Q: What surface does this nanobody cover on its target, an MCR_0457 family protein from Moraxellaceae?

Target sequence: MLQVISEMCPPMLNAKQRTNFAKAYNTELQNLMPTISEPKAAVQYLSTQTDYQQILNDTRQWLLSFPKADNQQMCFELAESGMGE

Starting nanobody: EVQLAESGGGLVEPGGSLRLSCAASGRTSNIEAMGWGRQAPGKQRELVATIFSFGSKKYVDSVKGRFTISRDNAKNTVYLQMNSLKPEDTAVYYCNAVINAYYGDGGESWGQGTQVTVSS

Predicted starting complex, target first:
Amino acid sequence: MLQVISEMCPPMLNAKQRTNFAKAYNTELQNLMPTISEPKAAVQYLSTQTDYQQILNDTRQWLLSFPKADNQQMCFELAESGMGE
Amino acid sequence: EVQLAESGGGLVEPGGSLRLSCAASGRTSNIEAMGWGRQAPGKQRELVATIFSFGSKKYVDSVKGRFTISRDNAKNTVYLQMNSLKPEDTAVYYCNAVINAYYGDGGESWGQGTQVTVSS
Repeated sequence: MLQVISEMCPPMLNAKQRTNFAKAYNTELQNLMPTISEPKAAVQYLSTQTDYQQILNDTRQWLLSFPKADNQQMCFELAESGMGE
Repeated sequence: EVQLAESGGGLVEPGGSLRLSCAASGRTSNIEAMGWGRQAPGKQRELVATIFSFGSKKYVDSVKGRFTISRDNAKNTVYLQMNSLKPEDTAVYYCNAVINAYYGDGGESWGQGTQVTVSS
């Protein structure tokens, strides 16, 4: 889910929001992988795996079933959670 | 593995309210989102409300303004406050969790369901 959001959100955000989004993304990635020291490297490895790619495709279809406005609001809220970091 | 336990269903008159609870146990740090689906007799299951791990909420249009999803992070528990209930809200309500794939298998986990009946 978080990886699909990381693809969807930046085009909806201005430059300041994208900076805050990147901070929020990194924080959430660490929260979801609390026992992994290199979360971004783990995601890069998983991106080569067919089972992971299928999960991403299913998640993408699910998120796209919501209105654009709802997805845009989600992206704004995640970017706001990175403010002040 | 994540396990989900729903509670709070029952019989209510139209216009009434119910609060559903879903407690998650097991490897709960893997949960990216939790939410509720429902299945009416003879119909397919539909998503109703979702709360993401970062706090954002989504609702299907038919429940917007009437249902509120919330989360108690300390208890890994999600609530669905259902107000202004209508007969068409009658269904089995299932809790779900979206599990990240970073540690292995991802996907959705579903509870056993709780019956909500709205009848005049």

A: A largely helical, hydrophobic face, including target Met1, Leu32, Trp62 and Met74, with nearby acidic residues and a loop from Met33 to Ile36. Both chains are numbered sequentially, without an antibody scheme. All structures and binding outcomes here are computed, not measured. Each variant is compared with the template, the best design so far.

Q: What does tyrosine in place of the nanobody's Ser56 do?

A: Predicted affinity is essentially unchanged, so the template stays. Serine hydrogen-bonds to target Glu77, whereas tyrosine packs against Glu77 and Met74 and bonds to the Asp70 backbone, apparently an even trade.

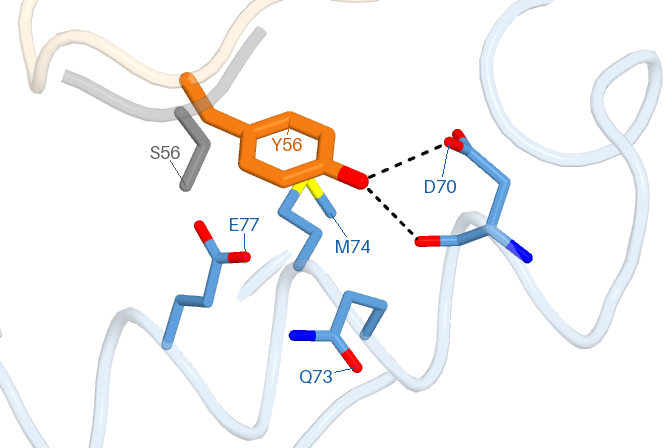
Tyrosine in place of Ser56 near target Met74 and Glu77, with the old side chain gray, the new orange and target residues blue. Throughout, dashed lines are the polar contacts of just the one model drawn; some don't hold up in repeat predictions, and the text doesn't count them.

Q: And leucine in place of Lys58, with glutamine in place of Glu108?

A: The pair is predicted to improve binding and becomes the template. Leucine gives up lysine's hydrogen bonds to target Asp70 and Asn71 but still packs on Phe66, now joined by binder Leu47, Thr50 and Val60. Gln108 gains contact with target Trp62. Tighter packing around these rings may explain the gain, though neither replacement is isolated.

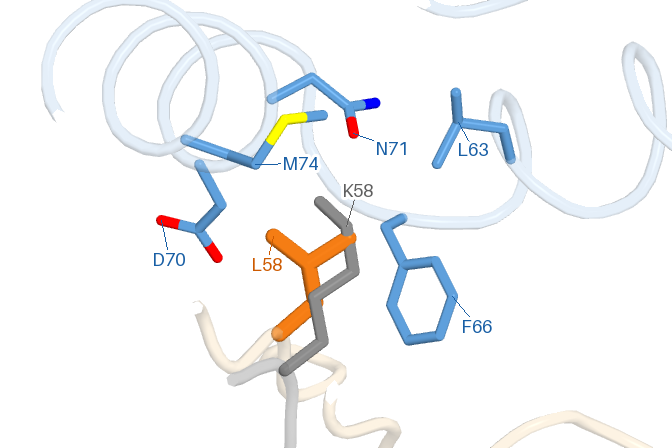
Leucine in place of Lys58, beside target Phe66, Asp70 and Asn71.

Q: What about leucine in place of Ser53 and alanine in place of Tyr103?

A: That variant ranks lower. Leucine cannot make serine's hydrogen bond to target Glu28, and alanine loses tyrosine's packing and hydrogen bonds along the target loop around Thr35. Either loss could be responsible.

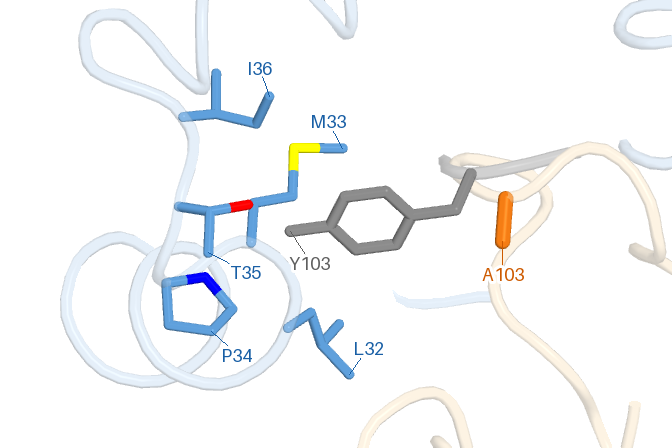
Alanine in place of Tyr103, by target Met33, Pro34, Thr35 and Ile36.

Q: Leucine in place of Phe54?

A: Predicted affinity is lower. The ring lies against target Ile5, Met74 and Leu78. Leucine keeps Leu78 and touches Glu28 but loses the others, suggesting it is too small for this hydrophobic patch.

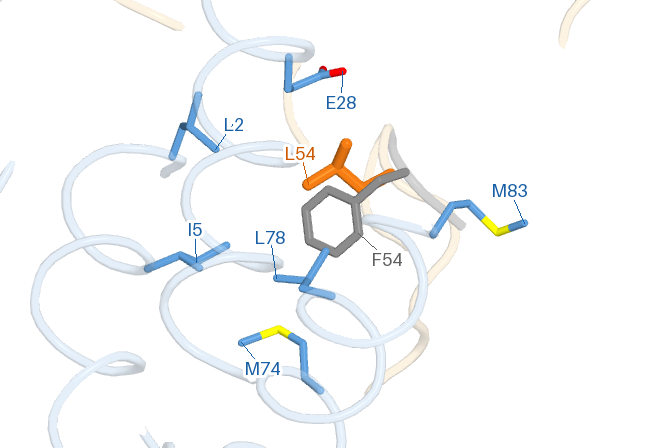
Leucine in place of Phe54, among target Ile5, Met74 and Leu78.

Q: How about lysine in place of Ser53 plus tyrosine in place of Asn100?

A: Together they are computed to be strongly unfavorable. In the template, Ser53 bonds to target Glu28 and Asn100 just grazes Leu32. The variant has no reliable placement, so contacts cannot explain the drop.

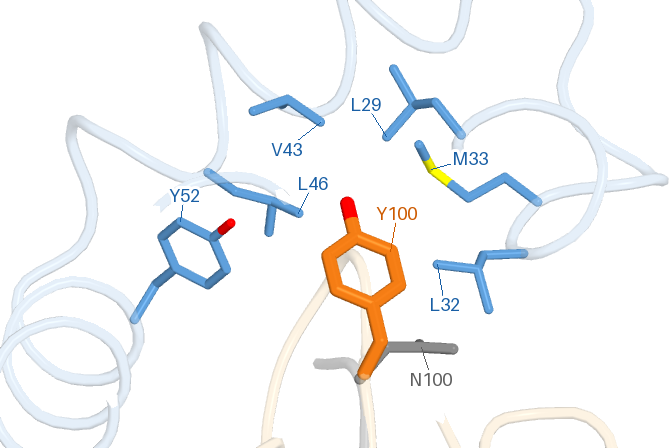
Tyrosine in place of Asn100, overlaid on the template's pose near target Leu32 and Tyr52.

Q: What happens with phenylalanine in place of Leu58?

A: It is less likely to bind, by the model. The ring gains target Met74 but leaves Phe66, as do binder Thr50 and Val60. Its bulk probably disrupts that cluster.

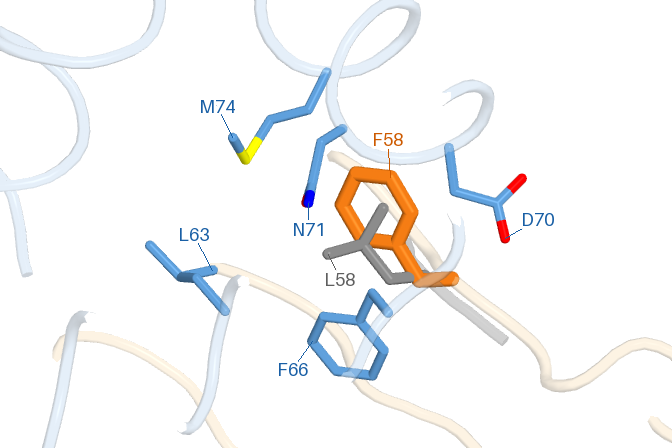
Phenylalanine in place of Leu58, near target Phe66, Asp70 and Met74.

Q: And asparagine in place of Leu58, with tyrosine in place of Ala101?

A: This ranks about level, and the template stands. Asparagine keeps leucine's contacts and hydrogen-bonds to target Asn71. Tyrosine extends alanine's contact with target Tyr52 to Leu46 and Ile55. The extra contacts bring no net predicted gain.

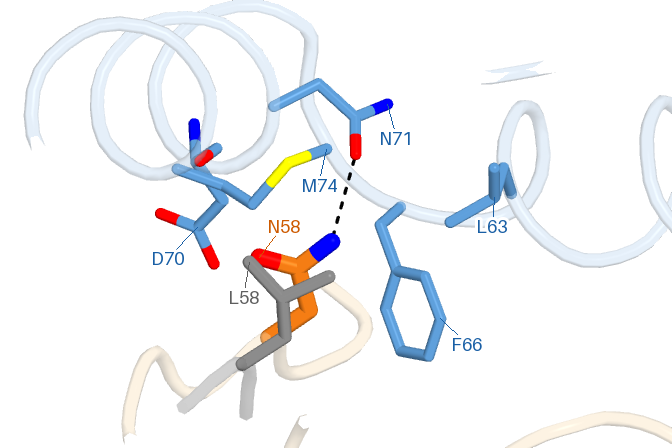
Asparagine in place of Leu58, near target Phe66 and Asn71.

Q: Leucine in place of Tyr102?

A: It is predicted to impair binding. Leucine keeps target Met33 and Val43 and gains Ala42 and Leu46, but loses Leu29, Leu32 and Tyr52. Binder Tyr103 also slips off target Pro34. The broader ring seems to fit better.

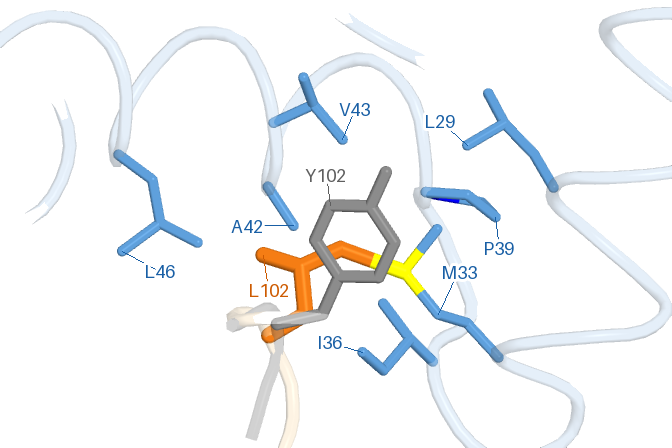
Leucine in place of Tyr102, among target Leu29, Met33, Val43 and Leu46.

Q: What of lysine in place of Ser29 and tryptophan in place of Tyr59?

A: Predicted affinity holds steady, so neither is kept. Before and after, position 29 only brushes target Leu32, and position 59 skims Phe66, Pro67 and Asp70. Such marginal contact may leave little to gain.

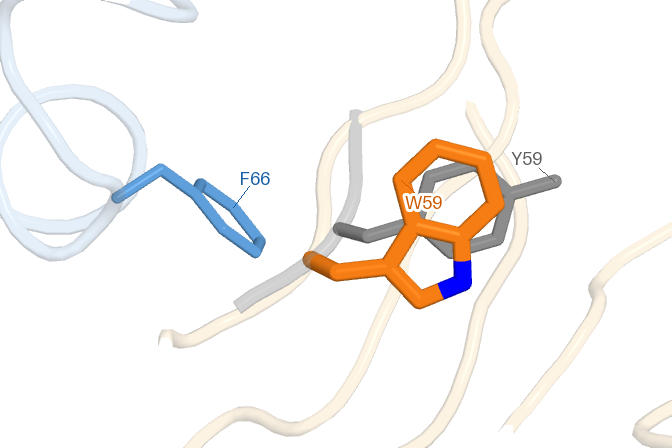
Tryptophan in place of Tyr59, near target Phe66.

Q: Isoleucine in place of Glu32, with leucine in place of Ala101?

A: The variant ranks far lower, and its position on the target is uncertain. Glu32 hydrogen-bonds to the backbone of target Met1 and Leu2, which isoleucine's side chain cannot do. That is a plausible cause, though leucine might also fit poorly where Ala101 meets target Tyr52.

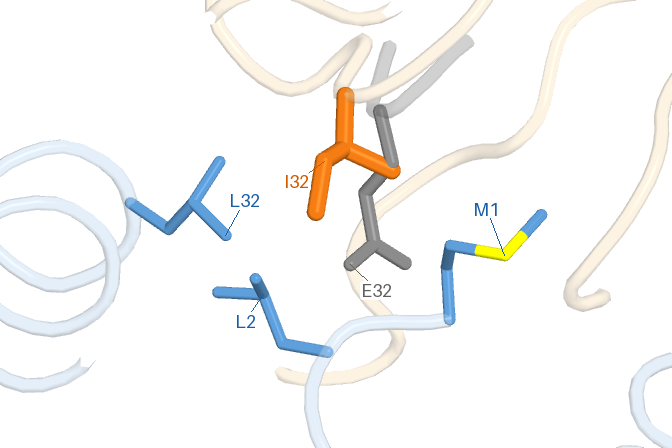
Isoleucine in place of Glu32, by target Met1, Leu2 and Leu32.

Q: What about tryptophan in place of Phe52 and leucine in place of Tyr103?

A: These are computed to be unfavorable, with no dependable pose. Phe52 nestles among target Met1, Ile5, Trp62, Leu63 and Met74, where tryptophan may be too large. Leucine also lacks tyrosine's hydroxyl for bonding at target Thr35. Their effects cannot be separated.

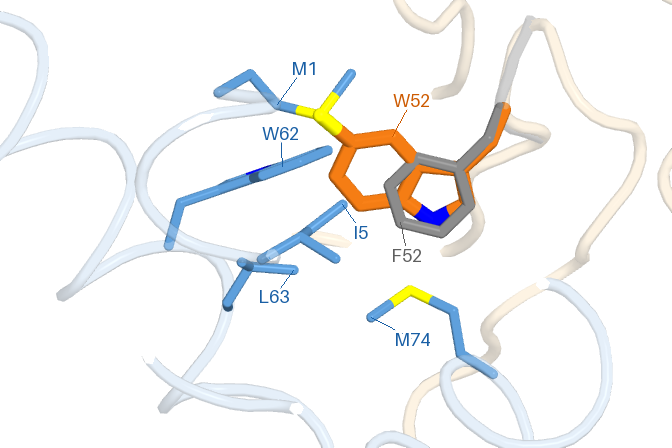
Tryptophan in place of Phe52, amid target Met1, Trp62 and Met74.

Q: Isoleucine in place of the nanobody's Met34?

A: Predicted affinity is higher, making this the template. Neither side chain steadily touches the target, yet binder Ala33 and Asn96 gain contact with target Trp62, and Ala101 with target Ile55. The effect is presumably indirect, perhaps through repacking beneath the binding loops.

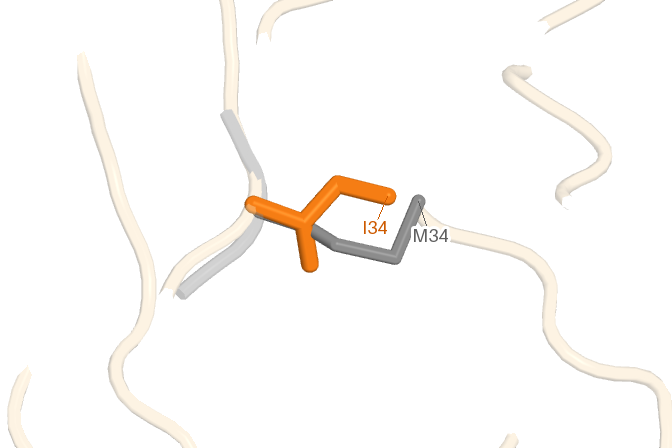
Isoleucine in place of Met34, with no target residue close enough to draw.

Q: And methionine in place of Phe52, with histidine in place of Ser53?

A: This variant is more likely to bind, by the model, and takes over as template. Methionine retains only target Met1 and Met74 from the ring's contacts. Histidine preserves the hydrogen bond to target Glu28 and adds packing on Leu32. Binder Leu58 also reaches target Met74, and the Tyr59 backbone bonds to target Asp70. The credit belongs to the pair.

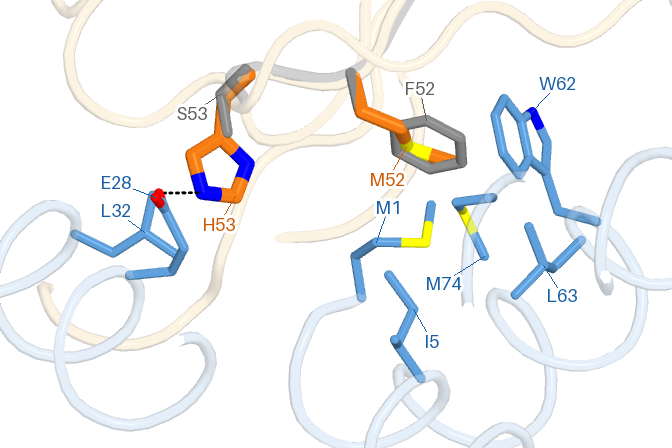
Methionine in place of Phe52 and histidine in place of Ser53, near target Met1, Glu28, Leu32 and Met74.

Q: Aspartate in place of Thr50, plus leucine in place of Tyr102?

A: They are predicted to impair binding severely, and no trustworthy pose emerges. Thr50 packs on target Trp62 and Phe66, where burying a charge is probably costly. Tyr102 rests on target Leu32 and Met33, and leucine there already ranked lower alone.

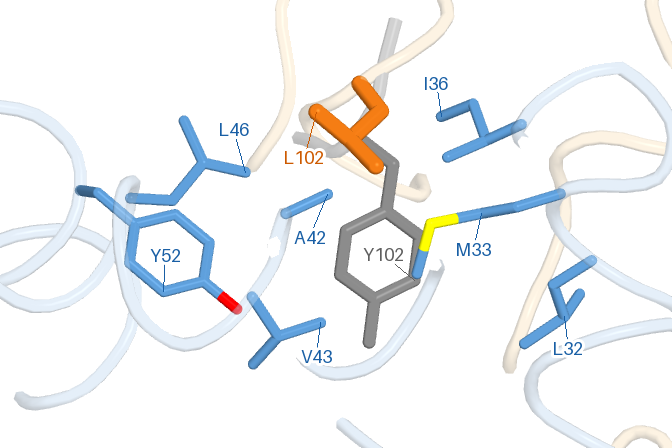
Leucine in place of Tyr102, near target Leu32 and Met33.

Q: How do glutamate in place of Tyr59 and methionine in place of Ala101 fare?

A: Predicted affinity is much lower. Methionine adds target Ile55 to alanine's contact with Tyr52, but position 59 loses its backbone bond to target Asp70, and binder Asn96 and Gln108 disengage from target Trp62. Repulsion between glutamate and Asp70 might contribute.

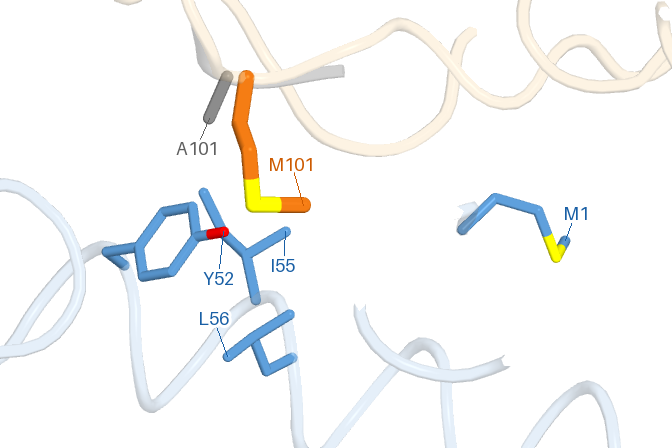
Methionine in place of Ala101, beside target Tyr52 and Ile55.

Q: Isoleucine in place of Gly106?

A: It ranks far lower. Glycine grazes target Ile55, while isoleucine finds no steady partner. Despite gains elsewhere, binder Tyr103 loses target Pro34 and Gln108 loses target Trp62, suggesting that the CDR3 loop shifts.

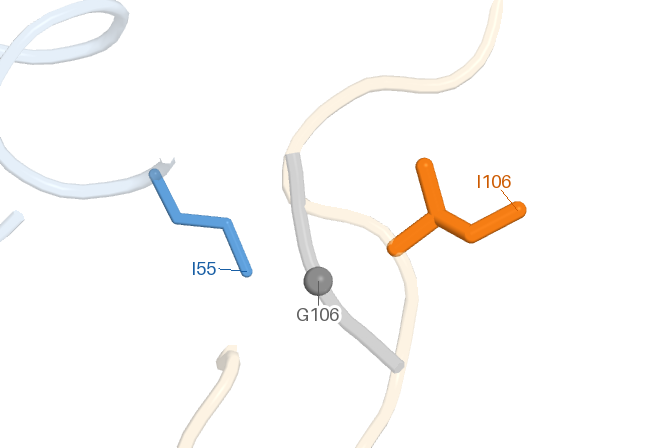
Isoleucine in place of Gly106, near target Ile55.

Q: And serine in place of Gly106?

A: This is computed to be unfavorable too, though less so. Serine makes no lasting contact, and binder Tyr102 gains target Tyr52, so contacts do not explain it. The loop may need a backbone shape that glycine adopts most easily.

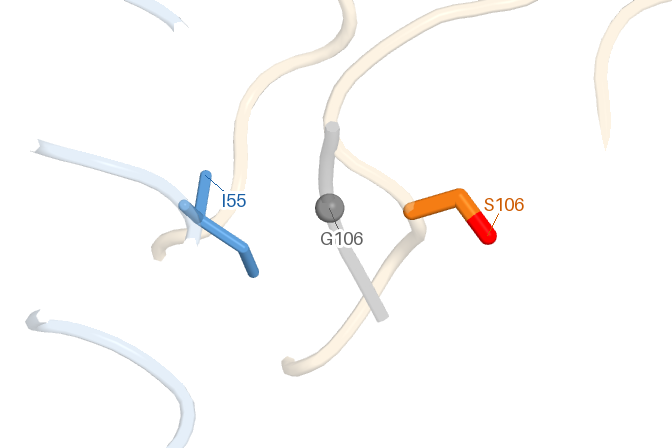
Serine in place of Gly106, near target Ile55.

Q: Which design comes out best?

A: The one carrying Ile34, Met52, His53, Leu58 and Gln108. It ranks far higher than the start, with moderate confidence in its predicted interface.

Its sequence: EVQLAESGGGLVEPGGSLRLSCAASGRTSNIEAIGWGRQAPGKQRELVATIMHFGSKLYVDSVKGRFTISRDNAKNTVYLQMNSLKPEDTAVYYCNAVINAYYGDGGQSWGQGTQVTVSS

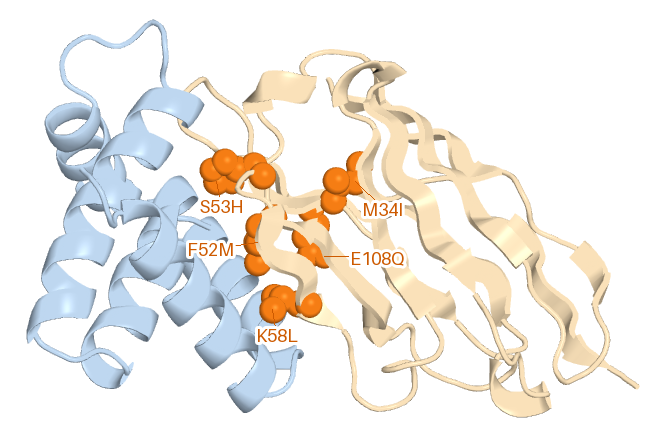
The final complex, with the target pale blue, the binder pale orange and side chains that differ from the start as orange spheres.

Q: What does this target want from a binder?

A: The predictions favor close, uncharged packing around target Trp62 and Phe66, supplied by binder Leu47, Thr50, a medium-sized residue at 58 and Gln108, with Ile34 helping indirectly. They favor aromatic rings at binder 54, against target Met74 and Leu78, and at 102 and 103, around target Met33. Binder Met52 with His53 suits the patch by target Met1 and Glu28, and Glu32 supplies hydrogen bonds to the target's N-terminal backbone.

They disfavor leucine at binder 54 or 102, phenylalanine at 58, and giving up Gly106. Less certainly, since these came in pairs, they argue against acids at 50 or 59, tryptophan at 52, and removing the hydrogen-bonding groups at 32, 53 or 103.